# Substitutions in a minibinder against a dynein light chain

The target was a dynein light chain from Hexamitinae: MQEFSNVISDMPEDRLDKVKKILIDTFKIQNKSSGEYAVILKDLMDNKMGPTWHAIVGKSFGSDIMHESYQYLNCTYGQWSIIVFKAGYL

The starting minibinder was: RRDRVERRIERFLRRYDPRARDALLRRLRALRRRARAALRSGLDFFNSSAPLPPDFDRPPPAAAVANASLVQDADGNISIFFPGGRRVSFDAD

The two are predicted to dock like this:
């Protein structure tokens, strides 16, 4: 069972809980690369939370993110560092 | 000089407004300095974030690149994420 850690987010609690469920579902799929997980995660986020999301999945990376208010999550889940954020002009 | 990825990004950004380009390049250089320090020290990655401006809904096209997001992975590859879902990636080589 994987656990969340290092959670940094401006999402309201109910939104954060929904996104955490999406992360759990994404990483139940076995044997994917970080890039493949990012594509799966972005597609699920767009489908369940509305467009337009970006997803980053990796073991180590740095970032400088510009996001819509209340639509940012940065966390660790298992071995993965993850960012999801919404920046959907139009 | 030895930083080929930054030169490729600068060339790509010439298609955009010079002020917005220069602002994004400054953010890129700051990100790369912090990434080098973190990788040298064996520390976890670093992150910064800011909410988009309140009148963000329909920015002028020149401002779109200033509002982009940047990621550098452990291999030095750079991704630029534009508002609206477009992304462009540059390999470190």
């Amino acid at each position: 069972m994987q656990e969340f850690s290092n959670v940094i987010s401006d999402m309201p609690e109910d939104r954060l809980d929904k996104v955490k469920k999406i992360l759990i579902d994404t990483f139940k799929i076995q044997n994917k690369s970080s890039g493949e997980y990012a594509v799966i995660l972005k597609d699920l986020m767009d489908n369940k939370m509305g467009p337009t999301w970006h997803a980053i999945v990796g073991k180590s990376f740095g970032s400088d993110i510009m996001h819509e208010s209340y639509q940012y999550l940065n966390c660790t889940y298992g071995q993965w560092s993850i960012i999801v954020f919404k920046a959907g002009y139009l | 000089r030895r930083d080929r990825v930054e030169r490729r990004i600068e060339r790509f950004l010439r298609r955009y407004d010079p002020r917005a380009r220069d602002a994004l390049l400054r953010r890129l250089r700051a990100l790369r300095r912090r990434a080098r320090a973190a990788l040298r020290s064996g520390l976890d990655f670093f992150n910064s974030s800011a909410p988009l401006p309140p009148d963000f809904d329909r920015p002028p096209p020149a401002a779109a690149v200033a509002n982009a997001s940047l990621v550098q992975d452990a291999d030095g590859n750079i991704s630029i994420f534009f508002p609206g879902g477009r992304r462009v990636s540059f390999d470190a080589d």

All structures here were modelled, and every statement about binding is a prediction drawn from them, not a measurement.

Round 1. With S49W, the predicted verdict was weaker binding. The binder's Ser49, in its first strand, had grazed target Ile65 and Tyr72, whereas the tryptophan only brushed Gly35. The binder shifted, and its Ala74 lost a backbone hydrogen bond to target Ser60, suggesting that the bulky indole was hard to accommodate.

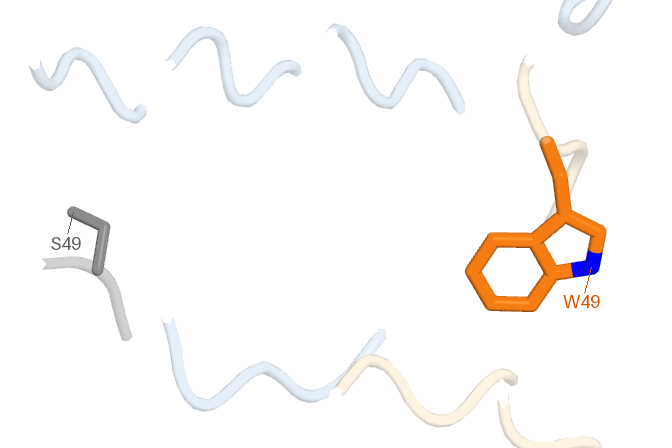
S49W with the old binder overlaid and no target residue near enough to draw; close-ups show old side chains in gray, new ones in orange and target residues in blue. The close-ups each come from a single predicted structure, whose polar contacts are dashed; a bond that most other predictions lack is treated as absent in the text.

Round 2. When L52F was introduced, predicted binding improved. Leu52, in a binder loop, had scarcely reached target His67. The phenylalanine lay against target Met66, His67, Glu68 and Ala87, and its backbone hydrogen-bonded to that of target Ser69. A broad, flat ring probably suited this largely loop-built surface. L52F entered the working design.

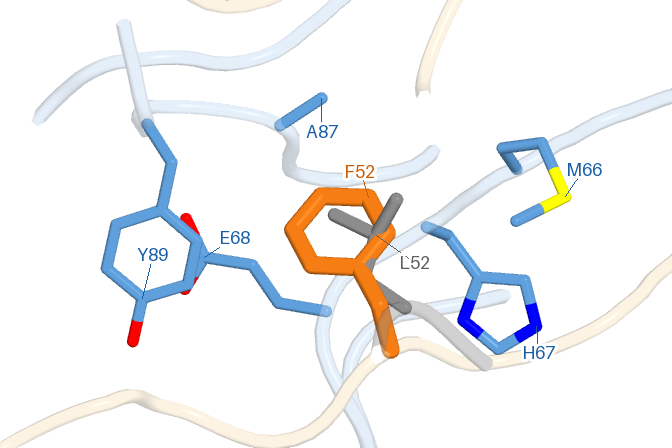
L52F with target Met66, His67, Glu68, Ala87 and Tyr89.

Round 3. A64D brought a large loss in computed affinity. Neither alanine nor aspartate at this position in the binder's third helix held a steady target contact, but the pose moved and binder Phe82 lost its backbone hydrogen bond to target His54. The effect of the added charge was presumably indirect.

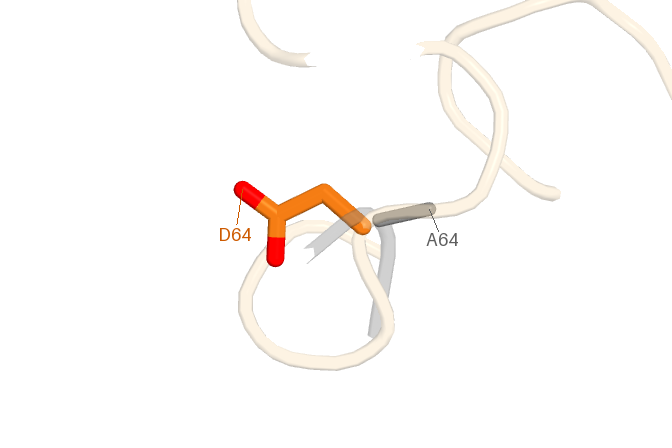
A64D with the old binder overlaid and no target residue near enough to draw.

Round 4. The A50Y+P51Q+D73V variant was predicted to bind far less tightly than the working design. The binder's loop residues Ala50 and Pro51 had skimmed target His67, and Asp73, in its second strand, had skimmed Ser60 and Phe61. The variant could not be placed reliably, so I could not assign the damage to any one substitution.

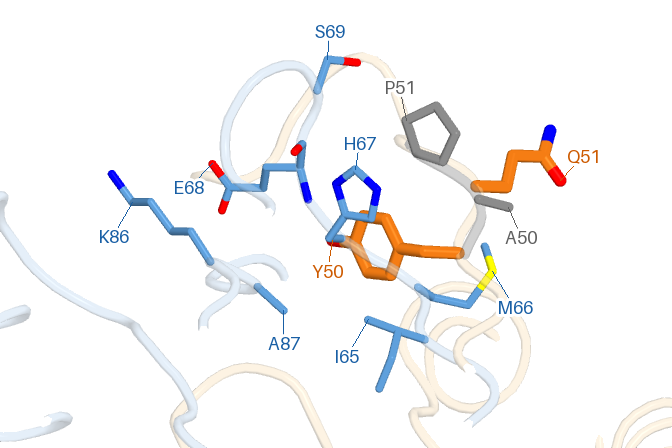
A50Y and P51Q laid onto the earlier pose, with target Ile65 to Ser69, Lys86 and Ala87.

Round 5. F46Y+S49G+P51L was modelled as associating much less readily. Binder positions 46, 49 and 51 made only glancing contacts, before and after, along target Phe61 to His67, which explained little. Adding a glycine and removing a proline may have loosened the first strand and its following loop, but neither was tested alone.

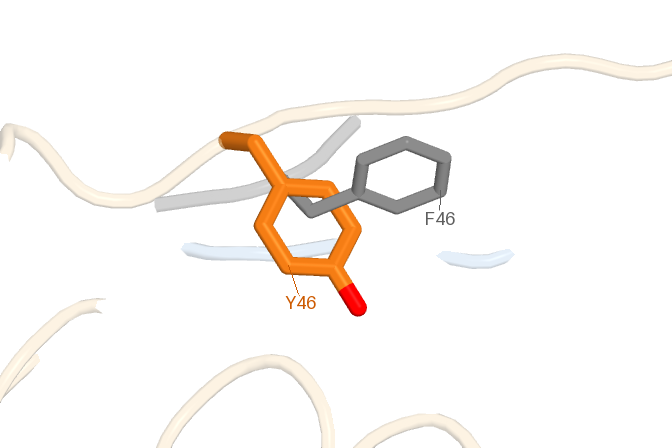
F46Y, with no target residue near enough to draw.

Round 6. Under A35Y, the predicted interaction was strongly disfavoured. Ala35, in the binder's second helix, had no lasting target contact, and the tyrosine variant found no dependable pose. Contacts gave no explanation, though a large ring may have disturbed the binder's own packing.

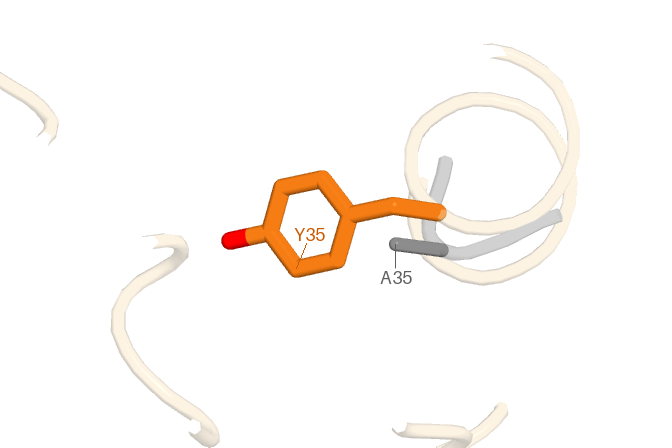
A35Y laid onto the earlier pose, with no target residue near enough to draw.

Round 7. For L31M+F52H+F81I, the prediction was severe impairment. In the binder, Leu31 of the second helix had rested on target Gly62 and Ser63, Phe52 on Met66 to Glu68 and Ala87, and Phe81 of the third strand on His54, Ile56 and Phe85. No credible complex emerged. Altering these hydrophobic supports together was plausibly too much, though their individual shares remained unknown.

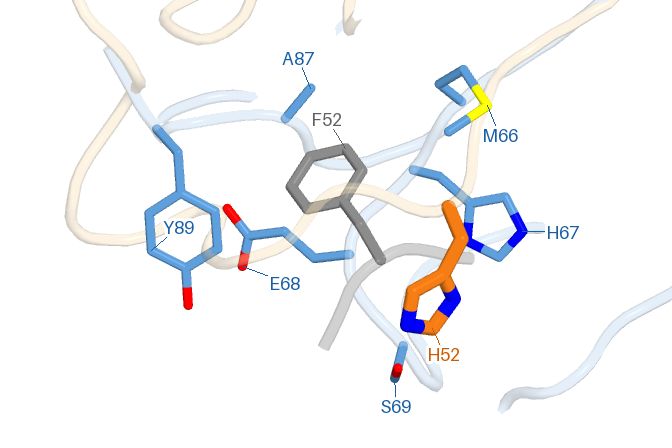
F52H laid onto the earlier pose, with target Met66 to Ser69, Ala87 and Tyr89.

Round 8. When F52R+S69V+D73T was introduced, predicted binding weakened sharply, and the pose became uncertain. The binder exchanged its Phe52 ring for a flexible, charged chain and lost the hydroxyl of Ser69, which had been hydrogen-bonded to the backbone of target Met66. Either could have mattered, as could replacing the lightly engaged Asp73.

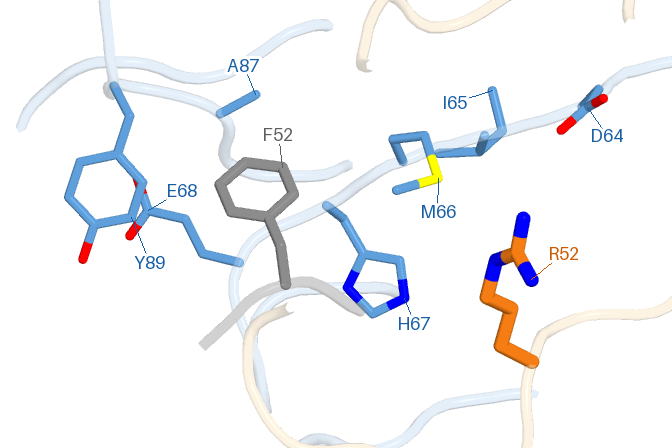
F52R laid onto the earlier pose, with target Asp64 to Glu68, Ala87 and Tyr89.

Round 9. S69I alone gave a large loss in computed affinity, again without a trustworthy pose. The binder's Ser69, in the second strand, had nestled against target Ile65 and Phe85 while bonding to the Met66 backbone. Despite those hydrophobic neighbours, the site appeared to need a small hydrogen-bonding side chain. Isoleucine, like the valine of round 8, is branched and lacks a hydroxyl.

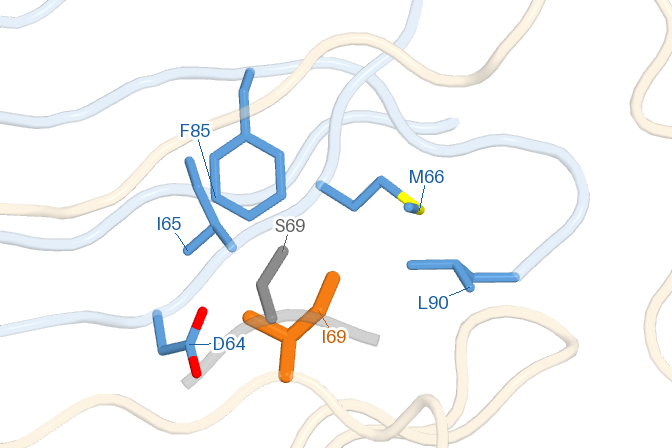
S69I with target Asp64, Ile65, Met66, Phe85 and Leu90.

Round 10. The D57N complex was predicted to be tighter than that of the working design. Asp57, in a binder loop, had no steady partner, and the asparagine merely grazed target Leu90. Elsewhere, binder Phe45 gained contact with target Ser60, while Asn47 met Gly62 and hydrogen-bonded to the Phe61 backbone. Removing the charge may have helped the first strand settle indirectly. D57N was carried forward.

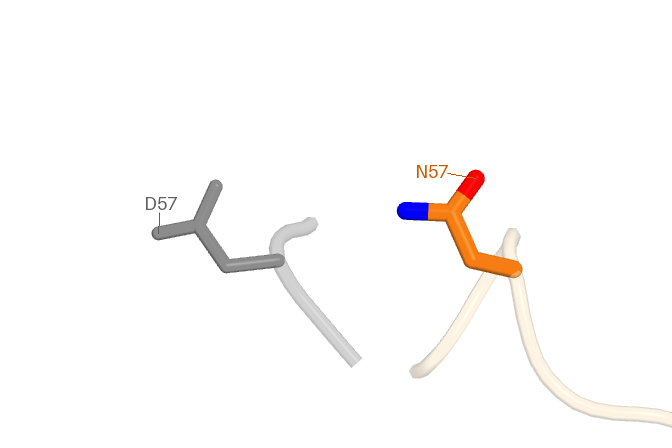
D57N with the old binder overlaid and no target residue near enough to draw.

Round 11. F45Q was modelled as associating about as readily as the working design. In the first strand, the ring had covered target Ser60, Phe61 and Gly62; the glutamine instead hydrogen-bonded to Ser81 and the Lys59 backbone. Binder Asp44 engaged target Ser60 and Phe61, while Asn47 and Val71 lost contacts. Polar gains apparently offset lost packing, and Phe45 stayed.

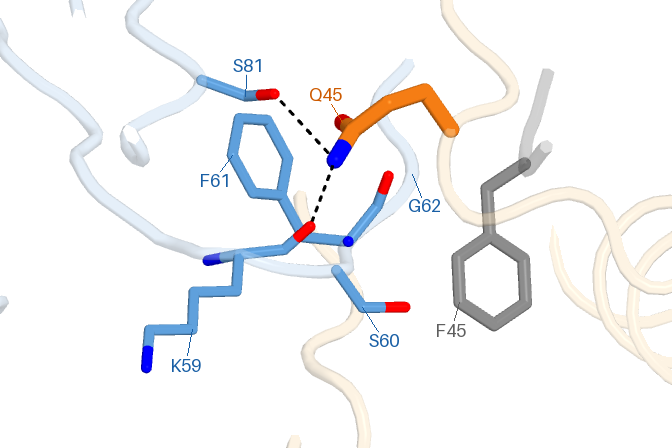
F45Q with target Lys59 to Gly62 and Ser81.

Round 12. Under P83S, the predicted interaction was disfavoured. Pro83, in the loop after the binder's third strand, had leaned on target Tyr89. Serine kept that contact and added Leu90, so I suspected that proline's rigidity, or its nonpolar ring against the tyrosine, was worth more than the extra reach.

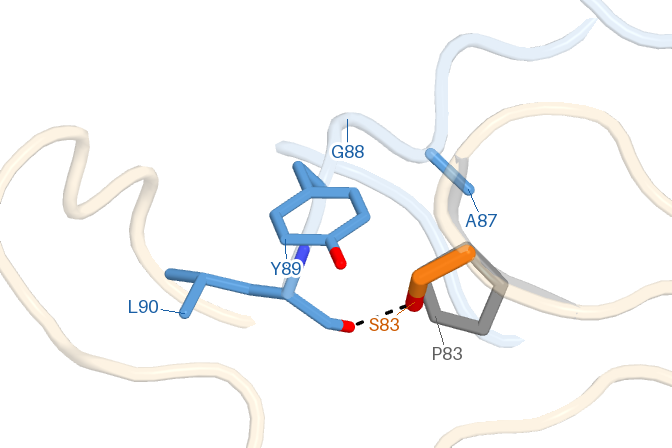
P83S with target Ala87 to Leu90.

Round 13. With A50S, the predicted verdict was substantial impairment. By now the backbone of binder Ala50 was hydrogen-bonded to target Ile65 and His67, whereas the serine only brushed Ile65. The first-strand contacts gained in round 10 also vanished, although binder Ala74 bonded to target Ser60 again. The hydroxyl seemed to unsettle the backbone pairing in this background.

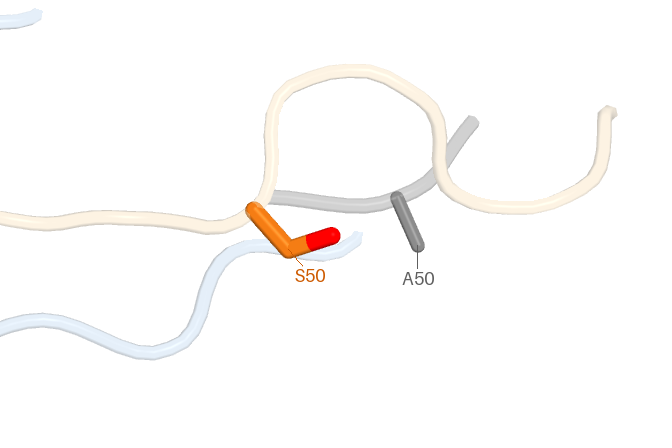
A50S with the old binder overlaid and no target residue near enough to draw.

Round 14. When S49R was introduced, predicted binding weakened. Binder Ser49 had been lying against target Tyr72; the arginine contacted Met66 and made backbone bonds to Ile65 and His67. Further back along the strand, however, binder Phe46 and Asn47 lost hydrogen bonds to target Ser63 and Phe61, respectively. As with tryptophan, a large residue here seemed to cost pairing elsewhere.

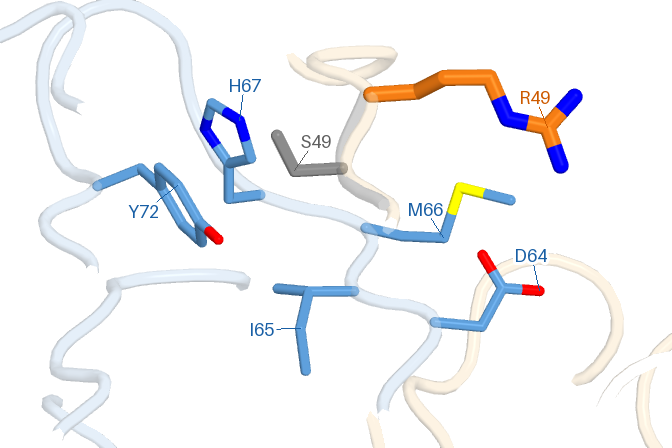
S49R with target Asp64 to His67 and Tyr72.

Round 15. A64D, now in the design carrying Asn57, left computed affinity essentially unchanged. Unlike the alanine, the aspartate touched and hydrogen-bonded to target Tyr89, which binder Arg58 and Pro61 also reached, but binder Asn47 let go of target Phe61 and Gly62. The contrast with round 3 suggested that its cost depended on the surrounding sequence and pose. It was not kept.

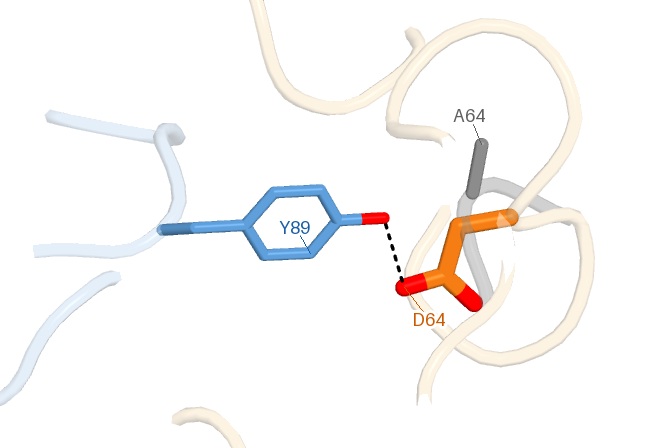
A64D with target Tyr89.

Round 16. The S48K variant was predicted to bind less tightly. Lysine preserved this first-strand position's backbone bonds to target Ser63 and Ile65 and lay against Asp64, but formed no salt bridge. Binder Ala74 regained its bond to target Ser60, while Asn47 lost Phe61 and Gly62. Proximity to an opposite charge was apparently not enough.

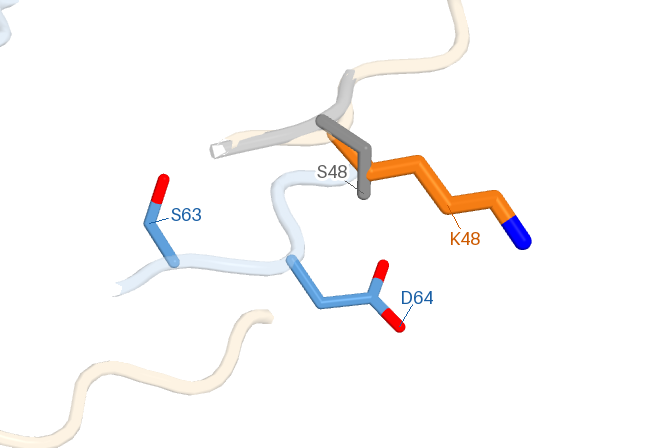
S48K with target Ser63 and Asp64.

Round 17. The reversion F52L was modelled as associating less readily. This time leucine kept the phenylalanine's contacts with target Met66, His67, Glu68 and Ala87, including a backbone bond to His67. Binder Pro51 lost target Ser69, and Phe56 gained Gly88. The contacts hardly explained the loss, but the result agreed with round 2 in favouring the ring, perhaps for its fuller fit.

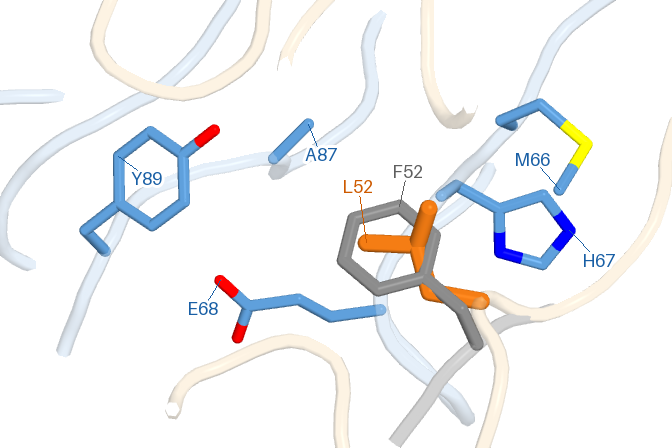
F52L with target Met66, His67, Glu68, Ala87 and Tyr89.

Round 18. Under D44S+A50S+Q72V, the predicted interaction was favoured. The binder's loop position 44, previously unengaged, hydrogen-bonded to the backbone of target Phe61. Ser50 rested on His67, giving up alanine's backbone bonds. Val72, well suited to a strand, kept the backbone bond to Gly62 and added packing there. Binder Leu31 reached target Asp64, and Leu39 covered Ser60 and Phe61 as Phe45 withdrew its packing; Arg27 lost its packing against Asp64. A50S alone had fared badly, so context evidently mattered, but no single substitution could be credited. All three were retained.

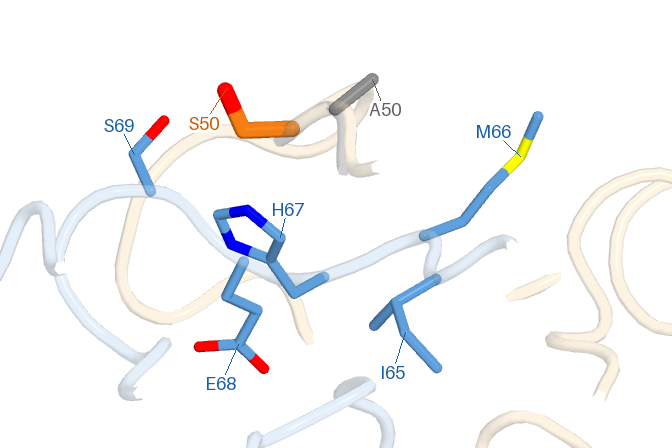
A50S with target Ile65 to Ser69.

Round 19. For L43M, the prediction was essentially no change. Both of these similar hydrophobic side chains only skimmed target Ser60 and Phe61 from a binder loop, and binder Pro59 lost contact with target Tyr89 at little apparent cost. Leu43 stayed.

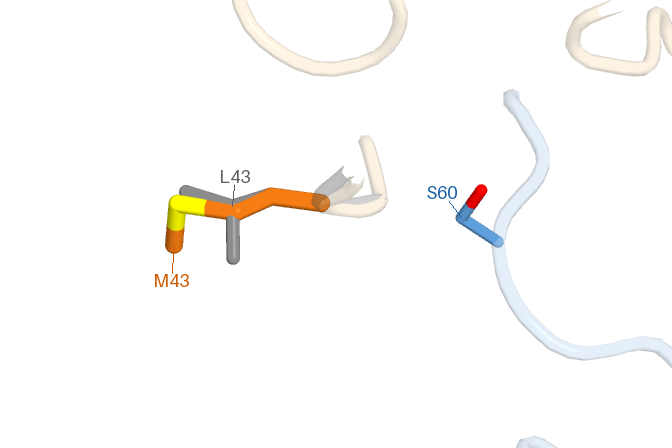
L43M with target Ser60.

The best design was that of round 18, carrying D44S+A50S+L52F+D57N+Q72V, with a confidently modelled interface and far better predicted binding than the start: RRDRVERRIERFLRRYDPRARDALLRRLRALRRRARAALRSGLSFFNSSSPFPPDFNRPPPAAAVANASLVVDADGNISIFFPGGRRVSFDAD

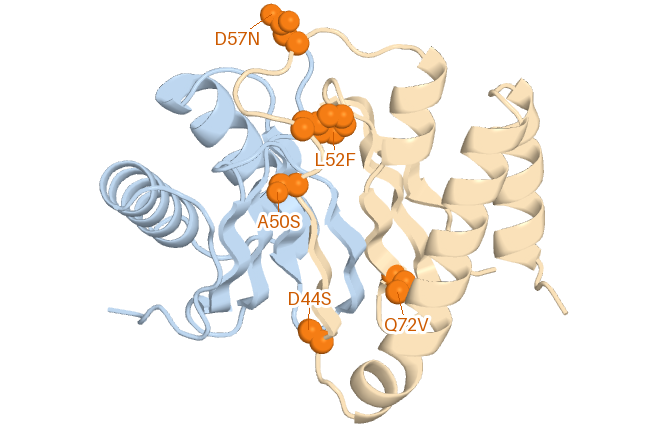
The final complex, with the target pale blue, the binder pale orange and side chains that differ from the start as orange spheres.

The predictions favour a binder that pairs backbone to backbone along target Phe61 to His67. In the final model, binder Phe45, Asn47 and Ser49 bonded to target Phe61, Ser63, Ile65 and His67, while Leu70 and Val72 bonded to the intervening Asp64 and Gly62. Hydrophobic side chains covered the adjoining surface: binder Val71 and Phe81 on target Ile56, Phe61 and Phe85, Phe46 on Phe61 and Ile83, and Leu31 and Leu39 along Ser60 to Asp64. Binder Arg27 supplied a salt bridge to target Asp64, although it was never varied.

At the binder positions tested singly, the models preferred an aromatic ring at 52 beside target His67 and Glu68, a small hydroxyl-bearing residue at 69 by the Met66 backbone, neutral asparagine at 57, and proline at 83 against Tyr89. Position 45 tolerated glutamine and position 43 methionine. The predictions argue against large side chains at binder positions 35, 48 and 49 and branched hydrophobes at 69, and for judging substitutions at 50 and 64 afresh whenever the surrounding sequence changes.